Researcher: The target is an (S)-ureidoglycine aminohydrolase cupin domain-containing protein from Alphaproteobacteria, possibly one domain of it: MAAIRIRSGEAFDALGEGKPVPAPIGEPVSQVRSMSQTSASASTSRCGVWECTPGRWRRQVTQAEFCHFLEGDCVFQPDDGEPIAIAAGDIVYFPENSSGVWDIRSTSRKVFVLFDESRRA

The starting antibody Fv is: VH: QVQLVQSGAEVKKPGASVKVSCKASGYTFTRYALNWMRQAPGQGLEWMGWIRPSSGSATYADKFQGRVTFTLDTSISTAYMELSRLRSDDTAVYYCARFMSFEDKSAGFKWGQGTLVTVSS VL: DVVMTQSPLSLPVTLGQPASISCRSSQSLLQSLTPIRVHWYLQKPGQSPQLLIYLNSYRDWGVPDRFSGSGSGTDFTLKISRVEAEDVGVYYCMQVSNSSKTFGQGTKLEIK

The predicted pose of the binder on its target:
């Protein structure tokens, strides 16, 4: 089992066509481009890069997520808390089963890790 | 439709306690946090704290720490606020309020109708 | 505790004229690395407060673009470019942090 190294600039340049987000709210409909890799030894953890165009949509991820935003301007509205403004340079941690709505105000890019917290419980 | 229906007005003596109920309907009760606020007659708003129905975890504003308790009965989608050792300056309208979401086209609150609590000797 | 001080507390305005309301926090509190954020509410007589502006400058849905918010650090401003009759009521700023929410005292806007 080897460490995974991703050169984020090359990864972003290699992204394919965007796909509409699964739960859009009105217009415009955000388009997502992403890639991810799994560890050779970990079946559920994934890391990668992600880009999202402007739009509002319900976040569909149930795994825990640690991410670092490289570009953009967005707001995450948790169902159970105050809206969170996110700018380039910000770190965001989403606990497992976090729920809420994205408002992507300008094309945003992040690097991320998805993982399971409940594995040890 | 999202509704928050509160218990009726109460008159209490100094030193007593009051328990205000807030029955929620029209949404998944455990998804959204509930806030408690109050407004004394002719005065501004005060935030008392909030509770997350998913975990039962509560946060209390410093002013009310030690006097206020938030509880839940998830089987009937109802939240409770209990304020003890009442004083005359606790006379106010007490509100429960749910965070709204992007899907509701608001970043604000959905408010209950309010419960007048009068504290007089 | 963060105290939010509004000025003015009473604001008589002529219809069609601009209005401006200030809100100042008692400290430039970054208890964490998170800057202070302010929401602005309007409470019309006999109604629950309605959100106008969130996170300093974002208008809530359905709020006319004559309402705008600005500010950072400790000083925050709500502006109404042209006051209309339905704008009458009490305006509150509310600071939001990780552990608390604090309202200003309110500014009563009236048509003179």
């Amino acid at each position: 089992m080897a460490a995974i190294r991703i050169r984020s600039g090359e990864a972003f340049d290699a992204l394919g066509e965007g796909k509409p987000v699964p739960a859009p709210i009105g217009e415009p409909v955000s388009q997502v481009r992403s890639m991810s890799q799994t560890s050779a030894s970990a079946s559920t953890s994934r890391c990668g890069v992600w880009e999202c165009t402007p739009g509002r949509w319900r976040r569909q991820v149930t795994q825990a997520e640690f991410c670092h935003f490289l570009e953009g301007d967005c707001v995450f509205q948790p169902d159970d808390g105050e809206p969170i403004a996110i700018a380039a340079g910000d770190i965001v941690y989403f606990p497992e089963n976090s729920s809420g709505v994205w408002d992507i105000r300008s094309t945003s890019r992040k690097v991320f890790v998805l993982f399971d917290e409940s594995r040890r419980a | 439709q999202v509704q928050l229906v509160q218990s009726g007005a109460e008159v209490k003596k100094p030193g007593a306690s009051v328990k205000v109920s807030c029955k929620a309907s029209g949404y998944t009760f455990t998804r959204y946090a509930l806030n408690w606020m109050r407004q004394a007659p002719g005065q501004g708003l005060e935030w008392m704290g909030w509770i997350r129905p998913s975990s039962g975890s509560a946060t209390y504003a410093d002013k009310f720490q030690g006097r206020v308790t938030f509880t839940l009965d998830t089987s009937i989608s109802t939240a409770y606020m209990e304020l003890s050792r009442l004083r005359s300056d606790d006379t106010a309208v007490y509100y429960c309020a749910r965070f709204m979401s992007f899907e509701d086209k608001s970043a604000g609150f959905k408010w209950g109708q309010g419960t007048l609590v009068t504290v007089s000797s | 505790d963060v105290v939010m001080t509004q000025s003015p507390l009473s604001l008589p305005v002529t219809l069609g004229q601009p209005a401006s309301i200030s809100c100042r926090s008692s400290q430039s509190l970054l208890q964490s690395l998170t800057p202070i954020r302010v929401h602005w509410y309007l409470q019309k007589p006999g109604q629950s407060p309605q959100l106008l502006i969130y996170l300093n400058s974002y208008r809530d849905w359905g709020v006319p673009d004559r309402f705008s918010g600005s500010g950072s650090g400790t000083d925050f401003t709500l502006k109404i470019s042209r006051v209309e009759a339905e704008d009458v009521g009490v305006y509150y700023c509310m600071q939001v942090s990780n552990s608390s929410k604090t309202f200003g005292q309110g500014t009563k806007l009236e048509i003179k």

Where do they meet?

Modeller: On an acidic target loop, D79, D80, G81, E82 and P83, and neighbouring strands bearing V75, Q77, A85, V101 and the arginines R56, R58 and R105. Target residues have no prefix, while H: and L: mark the antibody's heavy and light chains, each numbered sequentially. All structures and binding effects here come from computation, not measurement.

Researcher: What does the first step, L:H39W/L:Y58W, do?

Modeller: L:H39 hydrogen-bonds to E82, while L:Y58 hydrogen-bonds to D73 and rests against V75 and R105. The pair underperforms in silico. L:W39 meets P83 and L:W58 keeps the packing, but both hydrogen bonds disappear, as does one from H:S106 to Q77. Added bulk seems a poor substitute for polar partners to these carboxylates.

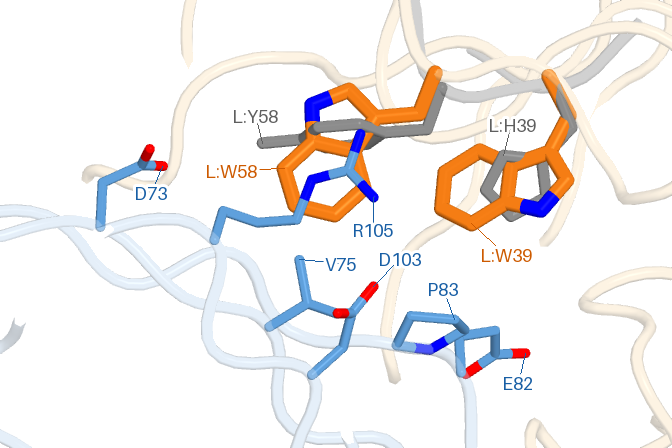
L:H39W/L:Y58W near D73, V75, E82 and P83, with old side chains gray, new ones orange and target residues blue. Here and below, any dashes link polar atoms that lie close in one sampled model; the text counts only contacts that most of the models share.

Researcher: And H:R31Y/H:F102Y?

Modeller: H:R31 forms a salt bridge with D79, despite lying near the like-charged R58. H:F102 sits against R56, V101, W102 and D103, its backbone bonded to Q77. This variant is far inferior by the score, and cannot be placed reliably. Losing the charge pair or crowding in a hydroxyl could be responsible.

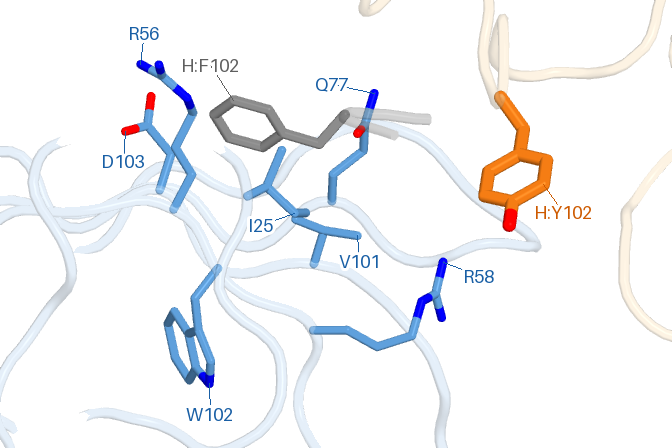
H:F102Y on the earlier design's pose, near R56, Q77, V101 and D103.

Researcher: What about L:L55K/L:Y58E?

Modeller: L:L55 covers V75, P83 and A85, next to L:Y58 and its bond to D73. These replacements are predicted to diminish binding greatly, and no dependable arrangement emerges. Plausibly, charges suit this nonpolar patch poorly, and D73 repels the glutamate.

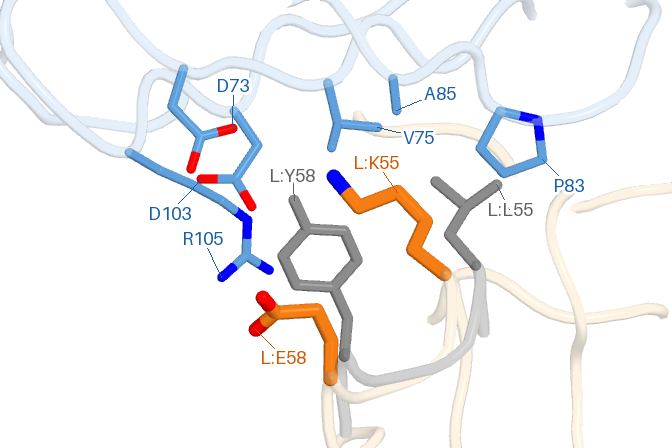
L:L55K/L:Y58E on the earlier design's pose, beside D73, V75, P83 and A85.

Researcher: How does H:F99P/L:K101R fare?

Modeller: H:F99 lies along D80, G81 and E82, and L:K101 pairs with the charge of E82. The variant comes out far behind in the prediction, with its placement uncertain. Arginine preserves the charge, so proline distorting CDR-H3 is the likelier cause, though the two are not separated.

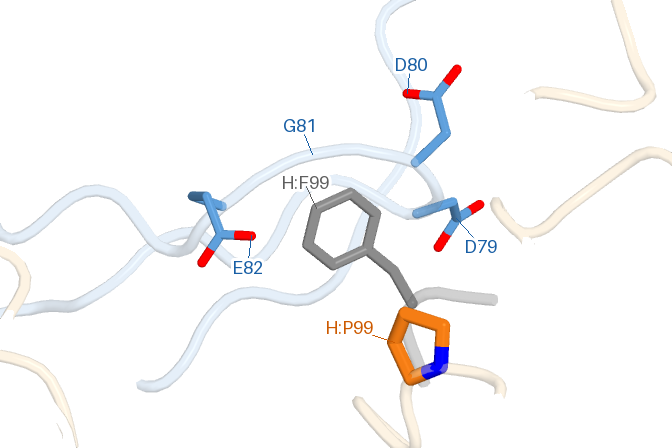
H:F99P with D79, D80, G81 and E82.

Researcher: What happens with H:A33K/H:F102W/H:E103Y?

Modeller: H:A33 touches D80, H:F102 lies by R56 and V101, and H:E103 contacts I25 and V101 while forming a salt bridge with R58. The combination is predicted to destabilize the complex severely. Without a trustworthy structure, I can only suspect the lost charge pair or crowding by larger side chains.

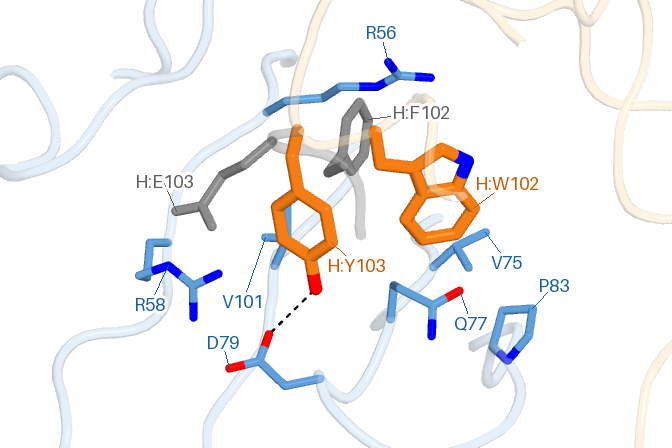
H:F102W/H:E103Y near R56, R58, Q77 and V101.

Researcher: And H:F99L/H:S101E?

Modeller: H:F99 lines the acidic loop, whereas H:S101 only grazes R58, Q77 and D79. This step is inferior by the score. Neither new residue holds a contact, and the backbone bonds from H:M100 and H:F102 to Q77 go, although H:S54 gains a bond to D80. Extra negative charge near D79 may shift the fit.

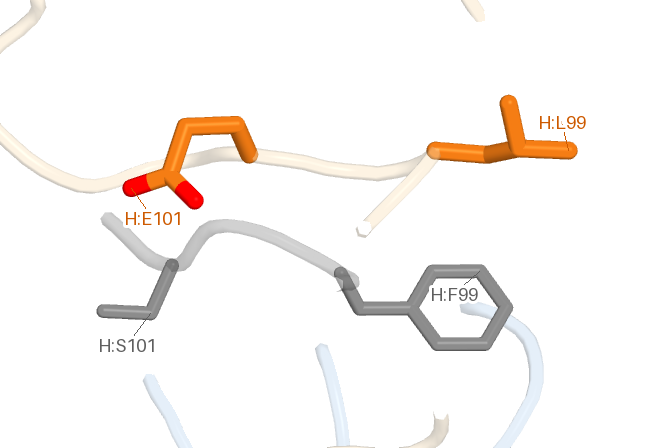
H:F99L/H:S101E with the old binder laid onto the new pose and no target residue close enough to draw.

Researcher: What does H:F99V/H:S106N give?

Modeller: It replaces the same phenylalanine and a serine whose backbone bonds to Q77. The prediction is about level, so the starting design stays. H:V99 merely brushes D79, H:N106 has no lasting contact, and H:M100 and H:F102 again lose their Q77 bonds. New packing, including H:M100 on P83 and L:R37 on E82, may compensate. The ring at H:99 appears dispensable.

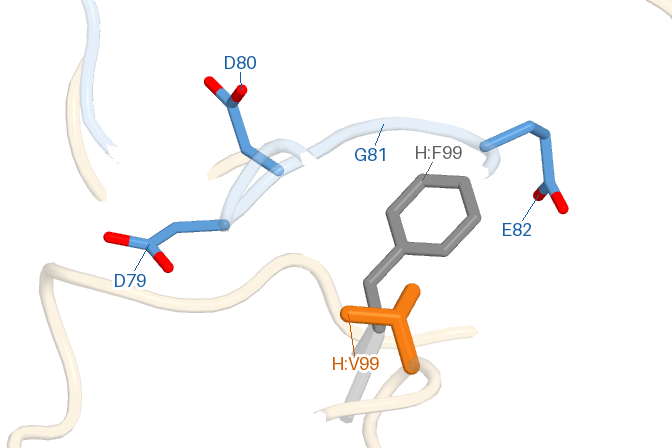
H:F99V beside D79, D80, G81 and E82.

Researcher: How about H:A33D/L:R37K?

Modeller: H:A33 rests on D80, and L:R37 hardly reaches A85. Together the replacements are predicted to diminish binding. H:D33 puts a negative charge beside D80, L:K37 makes no stable contact, and H:W50 leaves D80 and G81. Repulsion between the aspartates is a reasonable explanation.

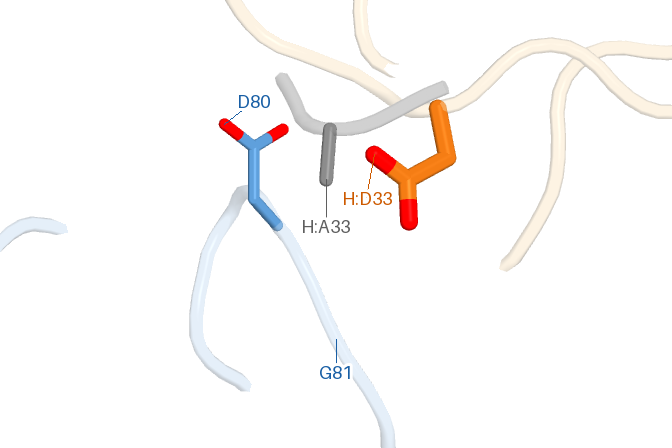
H:A33D next to D80 and G81.

Researcher: And H:F99Y/H:F102S?

Modeller: The first ring lies on the acidic loop, the second against R56, V101, W102 and D103. The variant comes out behind in the prediction. H:Y99 gains a hydrogen bond to E82, but H:S102 scarcely meets the target, and H:E103 loses packing on I25 and R58. The new bond probably cannot repay the missing aromatic surface.

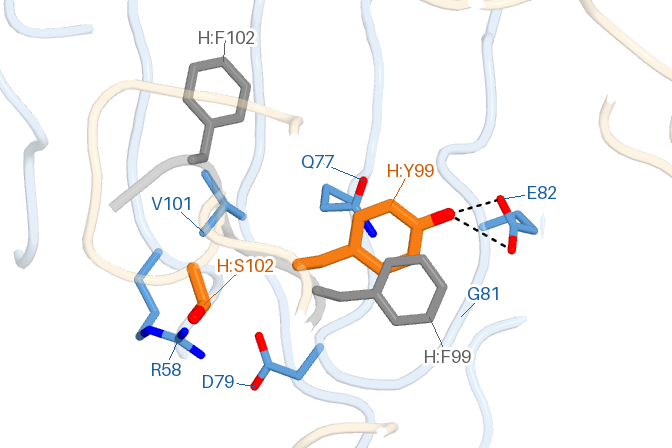
H:F99Y/H:F102S with the old binder laid onto the new pose, near R58, Q77, E82 and V101.

Researcher: What comes of H:F99M/L:I36L?

Modeller: H:F99 touches D80, G81 and E82, while L:I36 has no consistent target partner. This pair outperforms the start in silico and becomes the best design so far. H:M99 keeps D80 and G81, and L:L36 stays out of contact. H:M100 and H:F102 gain P83 and H:R31 packs against R58, while H:Y32, H:A33 and H:W50 lose some loop contacts. Flexible methionine may let CDR-H3 settle differently, though the leucine could contribute indirectly.

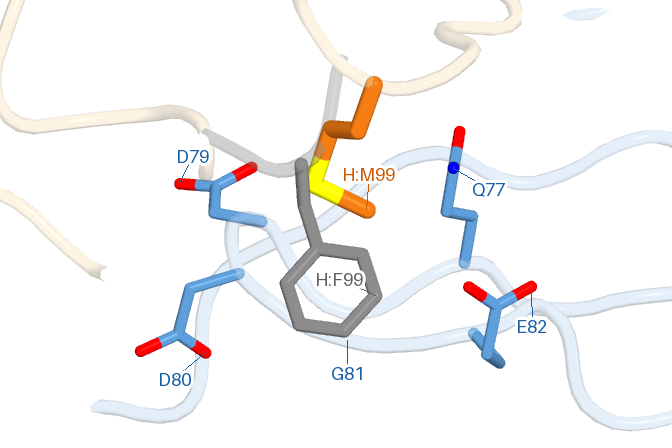
H:F99M with Q77, D80, G81 and E82.

Researcher: From there, what does H:Y32F/L:K101R do?

Modeller: H:Y32 now only skims R58, and L:K101 has its salt bridge to E82. The result is essentially unchanged by the score, and neither replacement is kept. H:F32 lightly brushes D79 and D80, while L:R101 retains the bridge and adds packing on E82. Both seem to preserve the chemistry that matters.

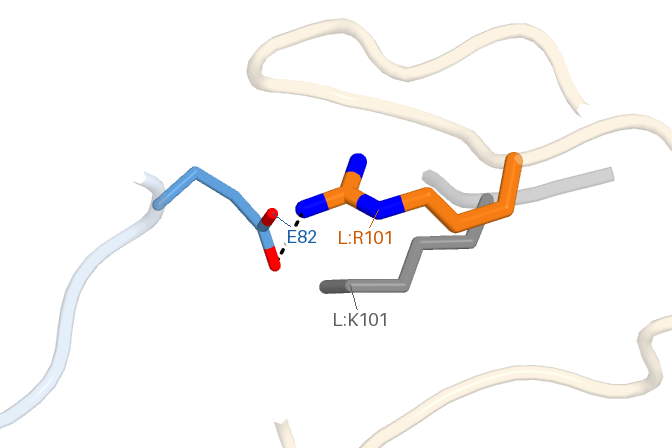
L:K101R beside E82.

Researcher: And H:D104N/L:L55T?

Modeller: H:D104 has a marginal contact with R56, and L:L55 spans V75, P83 and A85. The pair is predicted to destabilize the complex. H:N104 holds no contact, and L:T55 keeps only A85. The smaller, more polar threonine probably covers this patch less well, although the lost charge may also matter.

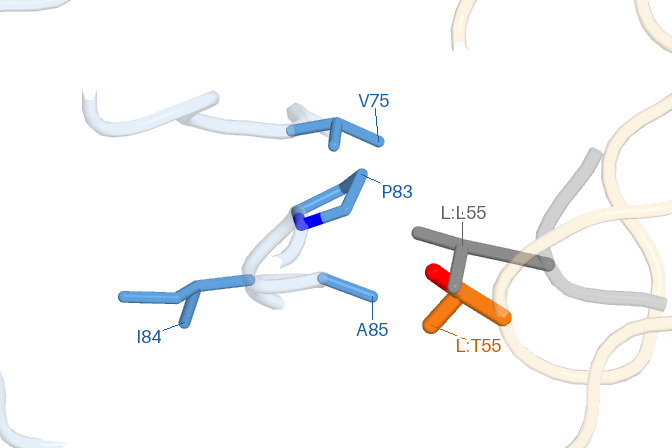
L:L55T near V75, P83, I84 and A85.

Researcher: What about H:F109Q/L:K101R?

Modeller: H:F109 has no regular contact with the target, and L:K101 pairs with E82. This step underperforms the best design so far in silico. L:R101 keeps the bridge and H:Q109 remains unengaged, so the contacts do not explain it. Perhaps the phenylalanine supports the antibody's own structure.

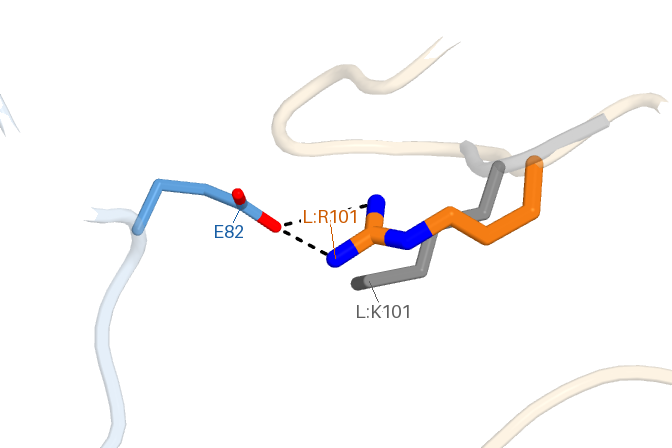
L:K101R with target residue E82.

Researcher: How does H:A33R/L:K101R compare?

Modeller: H:A33 no longer contacts the target consistently, and L:K101 still bridges to E82. The replacements are predicted to boost binding, and both carry forward. H:R33 forms salt bridges with D80 and E82, plus hydrogen bonds to D80 involving each residue's backbone. L:R101 keeps its bridge, while L:L55 loses V75. Since L:K101R brings no gain in its other pairings, the likelier source is H:R33, a long cation reaching into an acidic loop, though it never appears alone.

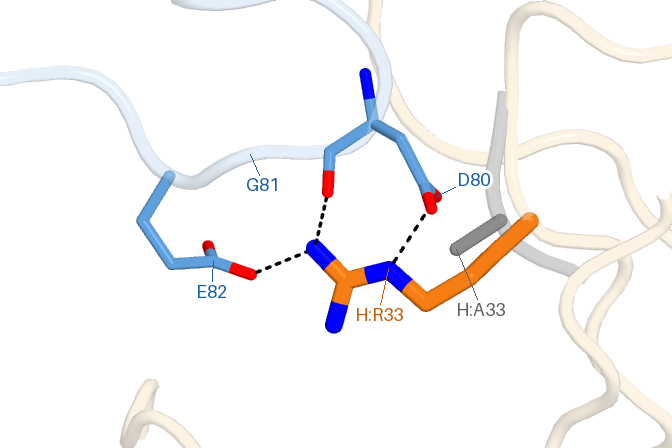
H:A33R beside D80, G81 and E82.

Researcher: And H:P53S/L:Y54F/L:S100P?

Modeller: Only the framework residue L:Y54 engages the target, lying on V75 and hydrogen-bonding to D103. The trio is superior by the score and becomes the best design so far. L:F54 keeps V75 without that bond, H:S53 and L:P100 make no persistent contacts, and H:R33 loses its bridge to E82. The contacts leave the gain unexplained, though moving prolines might alter loop shape.

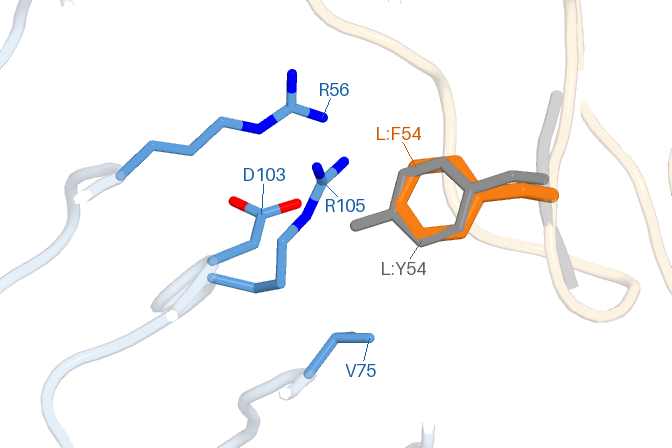
L:Y54F near R56, V75, D103 and R105.

Researcher: What does H:E103R/H:D104E/L:F54N do?

Modeller: H:E103 bridges to R58 and touches I25 and V101, H:D104 grazes R56, and L:F54 rests on V75. The variant falls far behind in the prediction, with no reliable binding geometry. An arginine facing R58 would probably be repelled, and asparagine offers V75 little nonpolar surface.

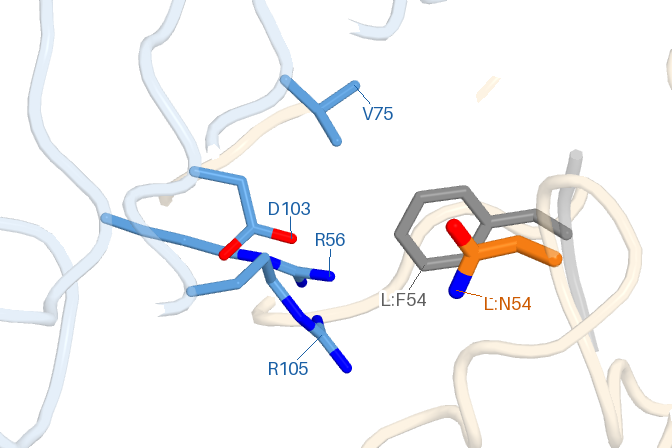
L:F54N on the earlier design's pose, near R56, V75, D103 and R105.

Researcher: Which design is best overall?

Modeller: The one carrying H:A33R/H:P53S/H:F99M/L:I36L/L:Y54F/L:S100P/L:K101R. It comes out far ahead of the start in the prediction, with a confidently modelled interface. Its sequence is: VH: QVQLVQSGAEVKKPGASVKVSCKASGYTFTRYRLNWMRQAPGQGLEWMGWIRSSSGSATYADKFQGRVTFTLDTSISTAYMELSRLRSDDTAVYYCARMMSFEDKSAGFKWGQGTLVTVSS VL: DVVMTQSPLSLPVTLGQPASISCRSSQSLLQSLTPLRVHWYLQKPGQSPQLLIFLNSYRDWGVPDRFSGSGSGTDFTLKISRVEAEDVGVYYCMQVSNSPRTFGQGTKLEIK

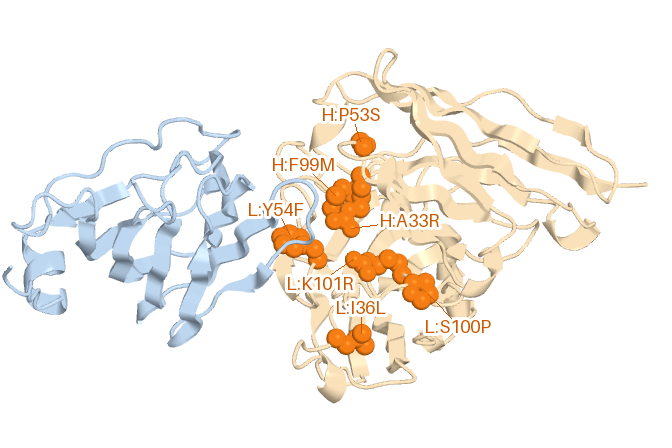
The whole final complex, with the target pale blue, the binder pale orange and side chains that differ from the start as orange spheres.

Researcher: So what does this target want from a binder?

Modeller: The predictions favor positive charges around its acidic loop: H:R31 at D79, H:R33 and H:R52 at D80, and arginine or lysine at L:101 for E82. In CDR-H3, they favor methionine at H:99 against D80 and G81, phenylalanine at H:102 across V75, P83 and V101, and glutamate at H:103 opposite R58, with backbone bonds to Q77.

In the favored light chain, nonpolar L:F54 and L:L55 cover V75, P83 and A85. L:Y58 hydrogen-bonds to D73, L:D60 pairs with R56, and L:W61 lies on P28 and R56 while bonding to D103.

Because the replacements come in groups, single-position preferences remain inferences. Still, the predictions argue against acids at H:33 or H:101, proline at H:99, polar or charged residues at L:55, and giving up H:F102, H:E103, H:F109 or L:Y58.